Mutating a minibinder against a Kribbella kinase

The surface that the binder covered on this kinase from Kribbella was built mostly from helices, with a short strand and adjoining loops at one side. It presented a tryptophan among leucines and isoleucines, bordered by arginines and other polar residues. Every structure and outcome described here was computed, and no binding was measured.

Target sequence: MIRQPILFLTVGLPCTGKTTAARRIEVEHGALRLTKDEWVKALYGHENPDSAQRVIEGRLIEIGLRSLELGNNVVIDYGLWSRDERSALRQAAADLGARVEMLYFELPATEQRKRLDQRQAEAPHTTWPMSDEELAEWSASIEIPNPGELDGTEPIDAPPPGFTTWDAWRTSHWPPTVS

Starting binder, 64 residues: NGIQIELNKVLDFARKVGDTEDALKLLFQIADYLKGAKNDEEALENLKKAIDEFIKSYEEKKKR

The two are predicted to dock like this:
Amino acid sequence: MIRQPILFLTVGLPCTGKTTAARRIEVEHGALRLTKDEWVKALYGHENPDSAQRVIEGRLIEIGLRSLELGNNVVIDYGLWSRDERSALRQAAADLGARVEMLYFELPATEQRKRLDQRQAEAPHTTWPMSDEELAEWSASIEIPNPGELDGTEPIDAPPPGFTTWDAWRTSHWPPTVS
Amino acid sequence: NGIQIELNKVLDFARKVGDTEDALKLLFQIADYLKGAKNDEEALENLKKAIDEFIKSYEEKKKR
Repeated sequence: MIRQPILFLTVGLPCTGKTTAARRIEVEHGALRLTKDEWVKALYGHENPDSAQRVIEGRLIEIGLRSLELGNNVVIDYGLWSRDERSALRQAAADLGARVEMLYFELPATEQRKRLDQRQAEAPHTTWPMSDEELAEWSASIEIPNPGELDGTEPIDAPPPGFTTWDAWRTSHWPPTVS
Repeated sequence: NGIQIELNKVLDFARKVGDTEDALKLLFQIADYLKGAKNDEEALENLKKAIDEFIKSYEEKKKR
């Protein structure tokens, strides 16, 4: 009679409300919330090396997937701009018998600009001004989920060339140790 | 969620002591403790004990 656990995936650019939604999911669904920015800030504070970030992200995913296997709801609040990242997590949840709820957060560019400008005004020494060109580059970098990905009706992609399983891809992308 | 409460202790440890290496060691040990548990109740009990003992032992060594 164990209720099917849910893996929630929050997808979106910064300042789109995804972490606010992740905090609501934590409370409303009793979910383990894995917000990567919290952990990176706590562990590296003044430094942010890319390779160490991926290891932290991978370790938190391992904790989240094991917690899901034990029957807990989990929210992975990473941004998840890549379709491959989302497919890997959809497959991991499916392998554990869990349901996936993917939530995409976006704002009109003018509203996102307003929030970024407010963040800069409130913390000018800890943030960088963001040009419209840089915002456009971020917006172009995200692979927007299509409706079938969001509602789970689209089949999960095959892994990319060079990988026979999504588990292998996930371990390569989010390695278990710093090399 | 009980596991969230225990993970929050690790976050607070990392923030308070600023010792990235020991905080990462604790985070890695969490994964091992969860992997070995048979059910959610055992996982939570083992995790709470391990984290509390790690932090207590760390603090006692700093007092010396």

In the starting model, the binder's first helix lay across target L32, W39 and A42. Its second ran from target L43 and Y44 past R59 to I63 and R66, and the start of its third reached target N72. Each candidate was made by mutating the template, meaning the best binder up to that point.

1. L7Y with A23Y was predicted to bind far worse than the starting template. Binder L7, in the first helix, had rested on target L32 and W39, while A23, in the second, had only grazed target L43. The mutant could not be placed reliably, so there were no new contacts to read. The bulky rings may have crowded the interface, but neither mutation could be blamed separately.

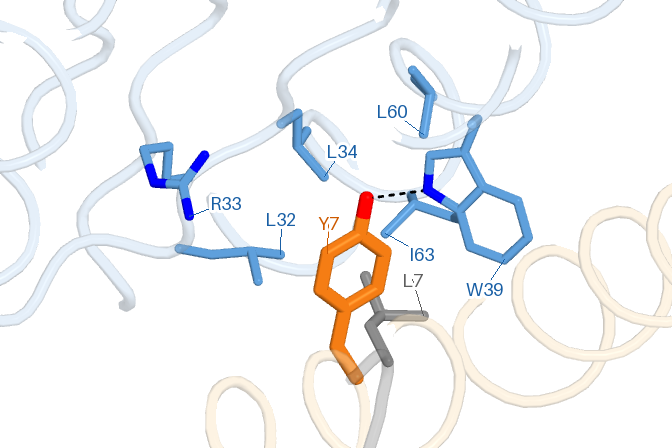
L7Y is shown near target L32, W39 and I63, with the old side chain in gray, the new one in orange and target residues in blue. Throughout, dashed lines are the polar contacts of just the one model drawn; the text follows the consensus of the predictions, so the two can differ.

2. L27W left predicted binding about the same. From the middle of the second helix, the leucine had touched target W39, R59 and I63. Tryptophan kept these and extended to target L43, I56 and L60, while binder L24 picked up target Y44. There appeared to be room for an aromatic ring, although the wider contact brought no clear advantage, and the template kept its leucine.

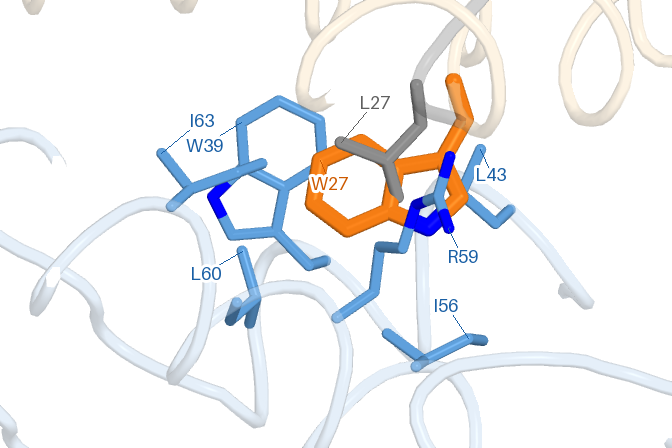
L27W is shown among target W39, L43, I56, R59, L60 and I63.

3. For D40I, the predicted effect was positive. The aspartate, at the start of the third helix, had hydrogen-bonded to target N72, whereas isoleucine leaned on target L70. Binder T20 also gained a side contact with target L43, and binder N1 lost its hydrogen bond to target N72. Covering a leucine with a nonpolar side chain was probably worth more than hydrogen bonds that water could also supply. This candidate became the template.

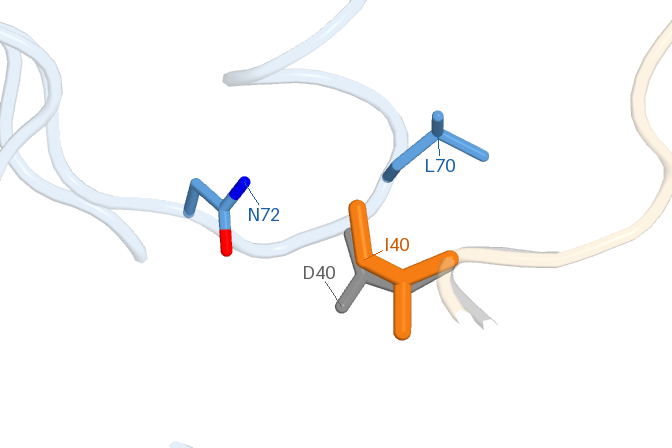
D40I is shown beside target L70 and N72.

4. Combining I3H and L27N was expected to hurt badly. Binder I3, early in the first helix, had lain against target L32, and binder L27 against target W39 and R59. No dependable arrangement of the complex emerged. Both mutations put polar groups where hydrocarbon had met the target, a plausible cause, though their shares could not be separated.

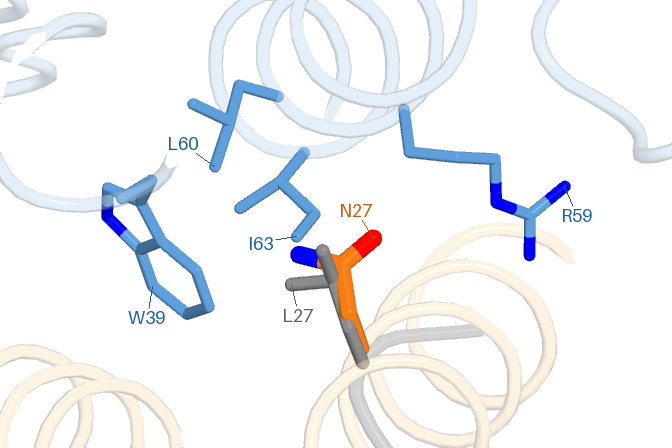
L27N is shown with target W39, R59, L60 and I63.

5. The candidate carrying V10L, R15F and L34V was predicted to bind much worse. In the first helix, V10 had met target W39 and R15 target A42. In the second, L34 had contacted target I63 and R66, with a backbone hydrogen bond to the latter. The binder's position now became uncertain. Valine is shorter than leucine and less suited to a helix, but either enlarged side chain could also have been responsible.

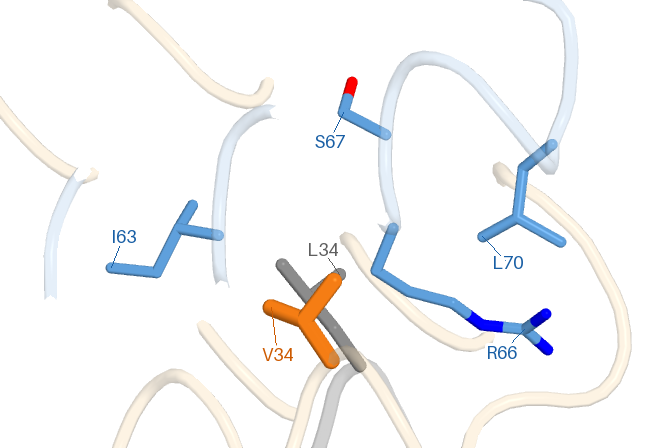
L34V is shown next to target I63, R66, S67 and L70.

6. L7Y together with L24V had a negative predicted effect. Binder L7 had touched target L32, W39 and I63; tyrosine exchanged I63 for target L34 and L60 and hydrogen-bonded to W39. In the second helix, V24 kept the leucine's contact with target L43. However, binder I3 came away from target L32, and binder A14 from target A42, suggesting that the ring fitted at the expense of the rest of the first helix.

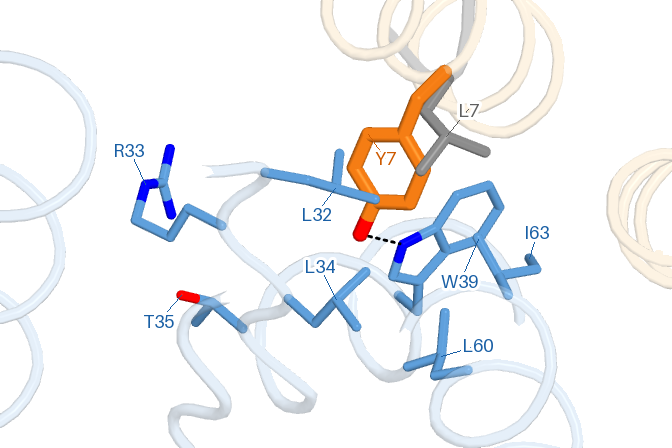
L7Y is shown among target L32, L34, W39, L60 and I63.

7. On its own, L11A was expected to hurt. This first-helix leucine had spanned target E38 and W39, and alanine reached only W39. Binder Q4 lost its contact with target E26, as did binder A14 with target A42. New contacts from binder I3 to target S67, and from binder L27 to target L60 and I63, did not compensate. A methyl group was probably too small to cover this patch.

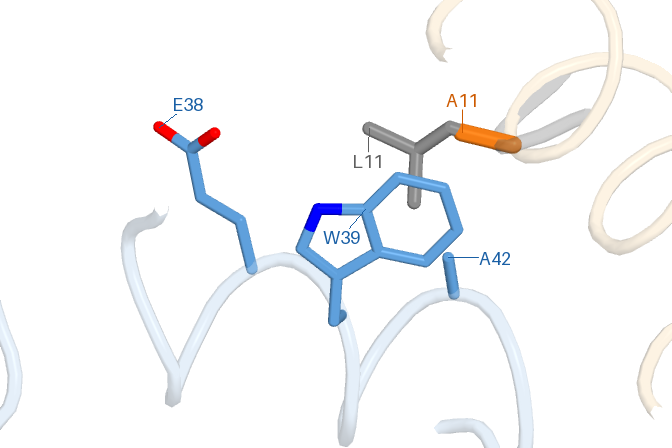
L11A is shown facing target E38, W39 and A42.

8. With L7Y and L27R, the predicted effect was strongly negative. The two leucines had converged on target W39 from neighboring helices, L7 also meeting target L32 and I63, and L27 target R59. The model gave no trustworthy placement for the mutant. Beyond any cost of the tyrosine, arginine would have brought a positive charge into a largely nonpolar site beside target R59, which was likely unfavorable.

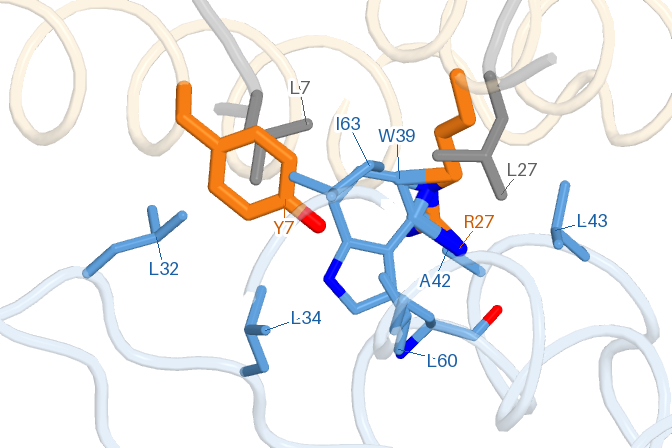
L7Y and L27R are shown with target L32, W39, L43, L60 and I63.

9. I3L made no appreciable difference to predicted binding. Leucine sat against target L32 as isoleucine had, and binder L27 added contacts with target L60 and I63. This end of the first helix seemed indifferent to how the side chain branched, and the template remained the D40I design.

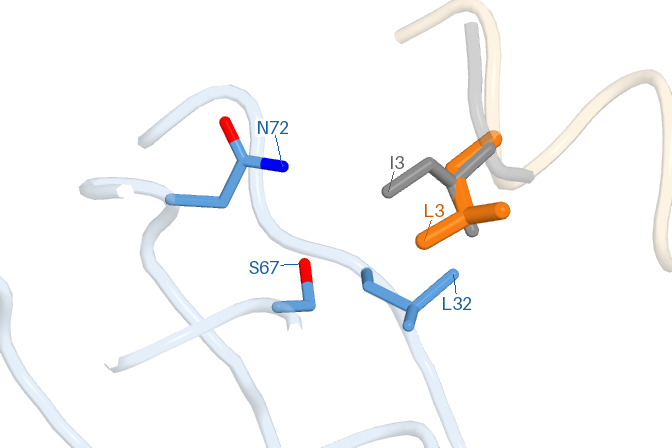
I3L is shown near target L32, S67 and N72.

10. I3T, R15I and L34Q together were predicted to bind far worse. The original side chains had contacted target L32, target A42, and target I63 and R66, respectively, and without them the binder found no convincing seat. Threonine and glutamine made nonpolar contact points more polar, while isoleucine removed a long, charged side chain. Any of these could have contributed.

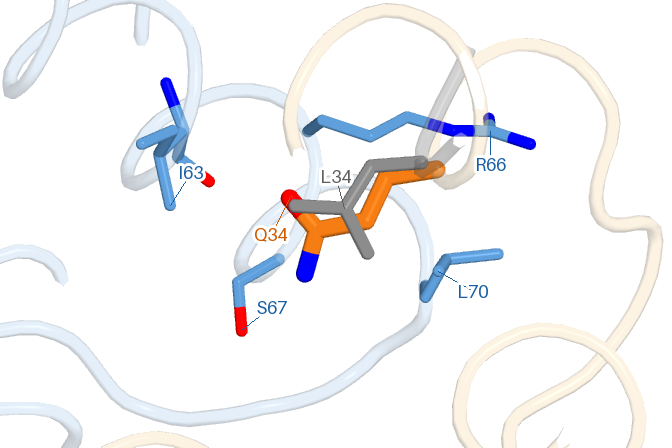
L34Q is shown alongside target I63, R66, S67 and L70.

11. The combination of N1D, L7V and N39D was expected to hurt greatly. Binder N1 had hydrogen-bonded to the backbone of target G30 and touched target A31 and L32, but aspartate merely brushed target G30 and N72. V7 retained target L32 and W39 while losing I63. Binder residue 39, in the loop before the third helix, stayed at the fringe of target L70, yet its neighbor I40 lost that contact. The interface thus thinned in several places, with no single cause evident.

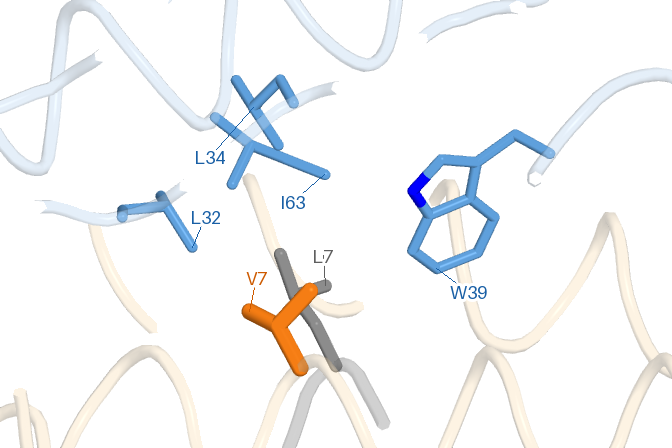
L7V is shown with target L32, L34, W39 and I63.

12. L34A paired with I40S had a large negative predicted effect. Alanine preserved the contact and backbone hydrogen bond with target R66 but no longer reached target I63. Serine only skimmed target L70 and N72, where isoleucine had rested against L70. The hydrogen bond apparently could not make up for the lost nonpolar cover along this target helix.

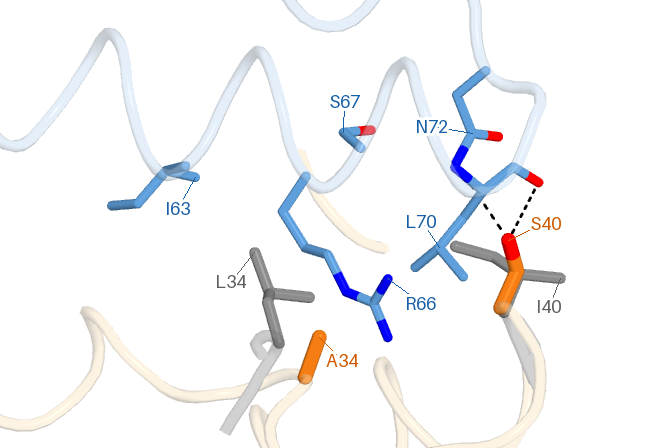
L34A and I40S are shown with target I63, R66, L70 and N72.

13. For F28Y, the predicted effect was neutral. This second-helix phenylalanine had lain on target V55 and R59, whereas tyrosine made only glancing contact with target R59 and T177. Binder L27 meanwhile gained target I63. Either that gain offset the loss or the ring had mattered little, and the mutation was not kept.

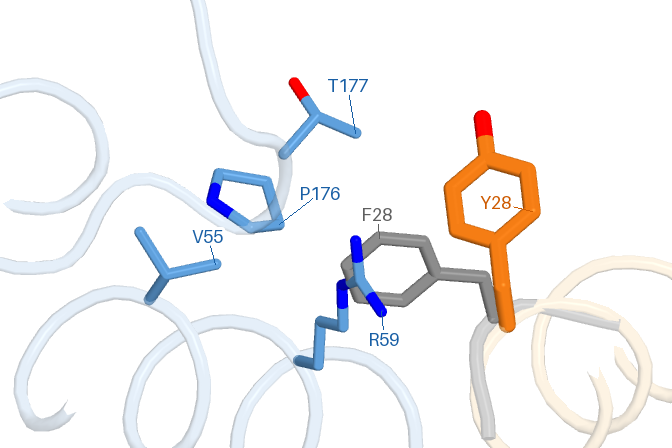
F28Y is shown near target V55, R59, P176 and T177.

14. The single mutant N39Y was predicted to bind much worse. Asparagine and tyrosine alike scarcely reached target L70. Binder A14 lost target A42, while binder L27 gained target L60 and I63, and these shifts did not explain so large a drop. Asparagine often caps a helix or supports a tight turn, so a role in the binder's own shape was one possibility.

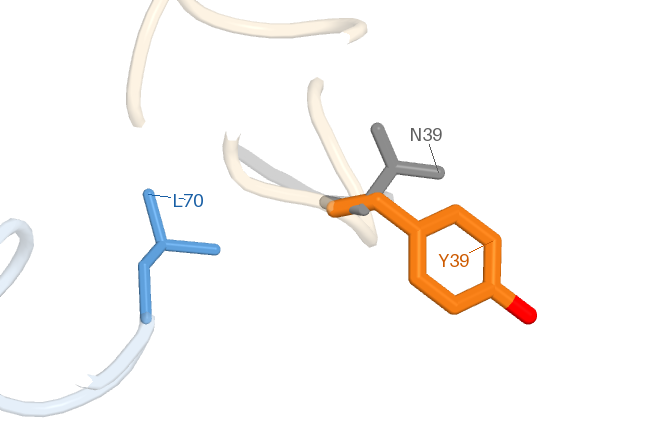
N39Y is shown beside target L70.

15. L11Q with A31V was expected to help. Glutamine kept target W39 and traded target E38 for A42, which binder A14 ceased to touch. In the second helix, A31 had reached only target R59, and valine added target E62 and I63. Valine plausibly filled spare space, while glutamine retained the reach that alanine had lacked at position 11. Neither was tested alone, and both entered the template.

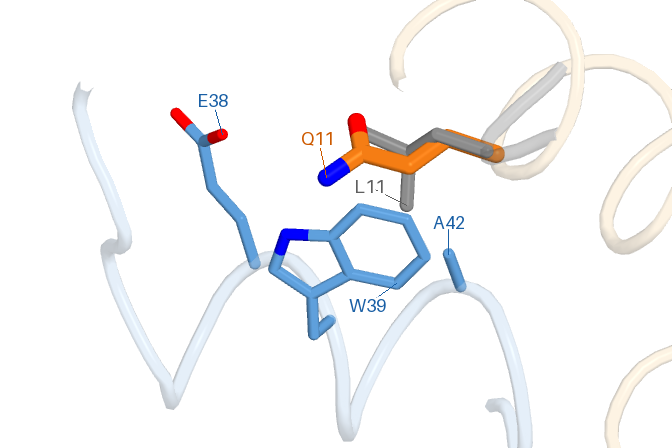
L11Q is shown with target E38, W39 and A42.

16. For Q4N and A37L, the predicted effect was sharply negative. In the first helix, Q4 had touched target L32 and hydrogen-bonded to the backbone of target R33. Asparagine kept both interactions and added hydrogen bonds to target E26 and the backbone of target A31. Binder loop residue 37 kept its backbone bond to target R66, and binder I40 gained target N72. However, binder N1 lost target L32 and binder L34 lost target I63. Those losses may have outweighed the new bonds, though the contacts did not clearly account for the size of the drop.

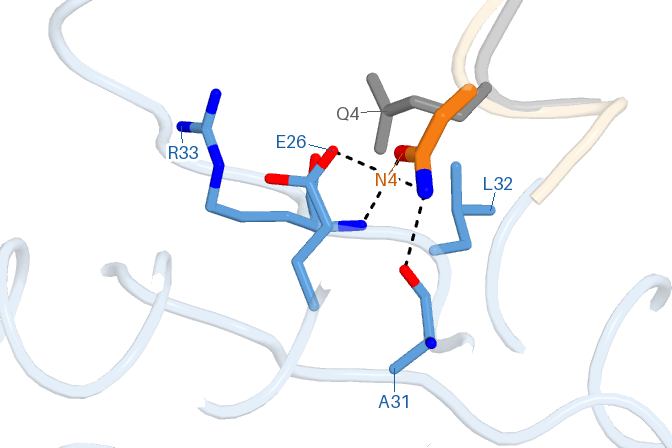
Q4N is shown next to target E26, A31, L32 and R33.

17. The candidate with I3L, A23S and L27F was predicted to bind better. In the template, binder L27 had contacted only target W39; phenylalanine also reached target L43, I56, R59 and L60. Binder L3 loosened the isoleucine's contacts with target L32 and S67, and S23, like alanine, hardly met target L43. Binder A14 regained target A42, binder L24 exchanged target I56 for Y44, and binder N1 lost target L32. The ring was the likeliest source of the gain, but it was not isolated, and tryptophan had made similar contacts without benefit. All three mutations were kept.

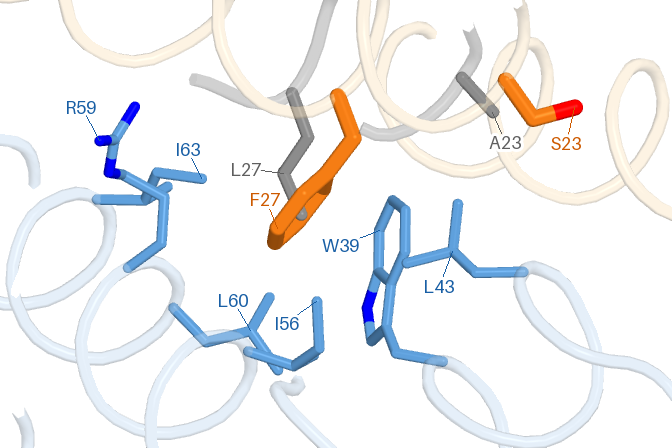
L27F and A23S are shown among target W39, L43, I56, R59 and L60.

Candidate 17 was the best design overall. It carried I3L, L11Q, A23S, L27F, A31V and D40I, had a confidently modelled interface, and was predicted to bind far better than the starting binder.

Final binder: NGLQIELNKVQDFARKVGDTEDSLKLFFQIVDYLKGAKNIEEALENLKKAIDEFIKSYEEKKKR

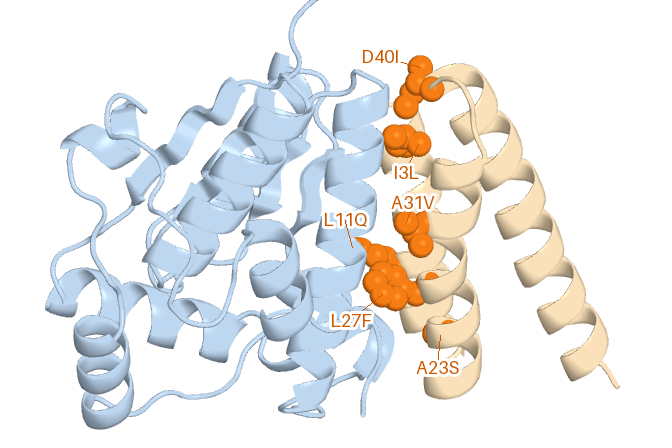
The whole final complex is shown with the target in pale blue, the binder in pale orange and the side chains that differ from the start as orange spheres.

The predictions favored a binder that laid nonpolar side chains around target W39 and along the target helix running from I56 to L70. In the binder's first helix, that meant leucine at 7, valine at 10 and something longer than alanine at 11. In the second, it meant a large hydrophobic residue at 27, with phenylalanine in the best design, and valine at 31 and leucine at 34 over target I63. Isoleucine at binder position 40, against target L70, was the only gain traced to a single mutation. Around this core, binder N1, Q4 and T20 hydrogen-bonded to the target backbone, and target R59 and R66 to the binder backbone.

The predictions argued against replacing binder N39 with tyrosine, despite its marginal contact. On the weaker evidence of combined mutations, they also disfavored tyrosine at binder position 7, polar or charged residues at 27, and smaller or polar ones at 34 and 40. Extra contacts or hydrogen bonds at one position were not enough to improve predicted binding, particularly when nonpolar contacts were lost elsewhere.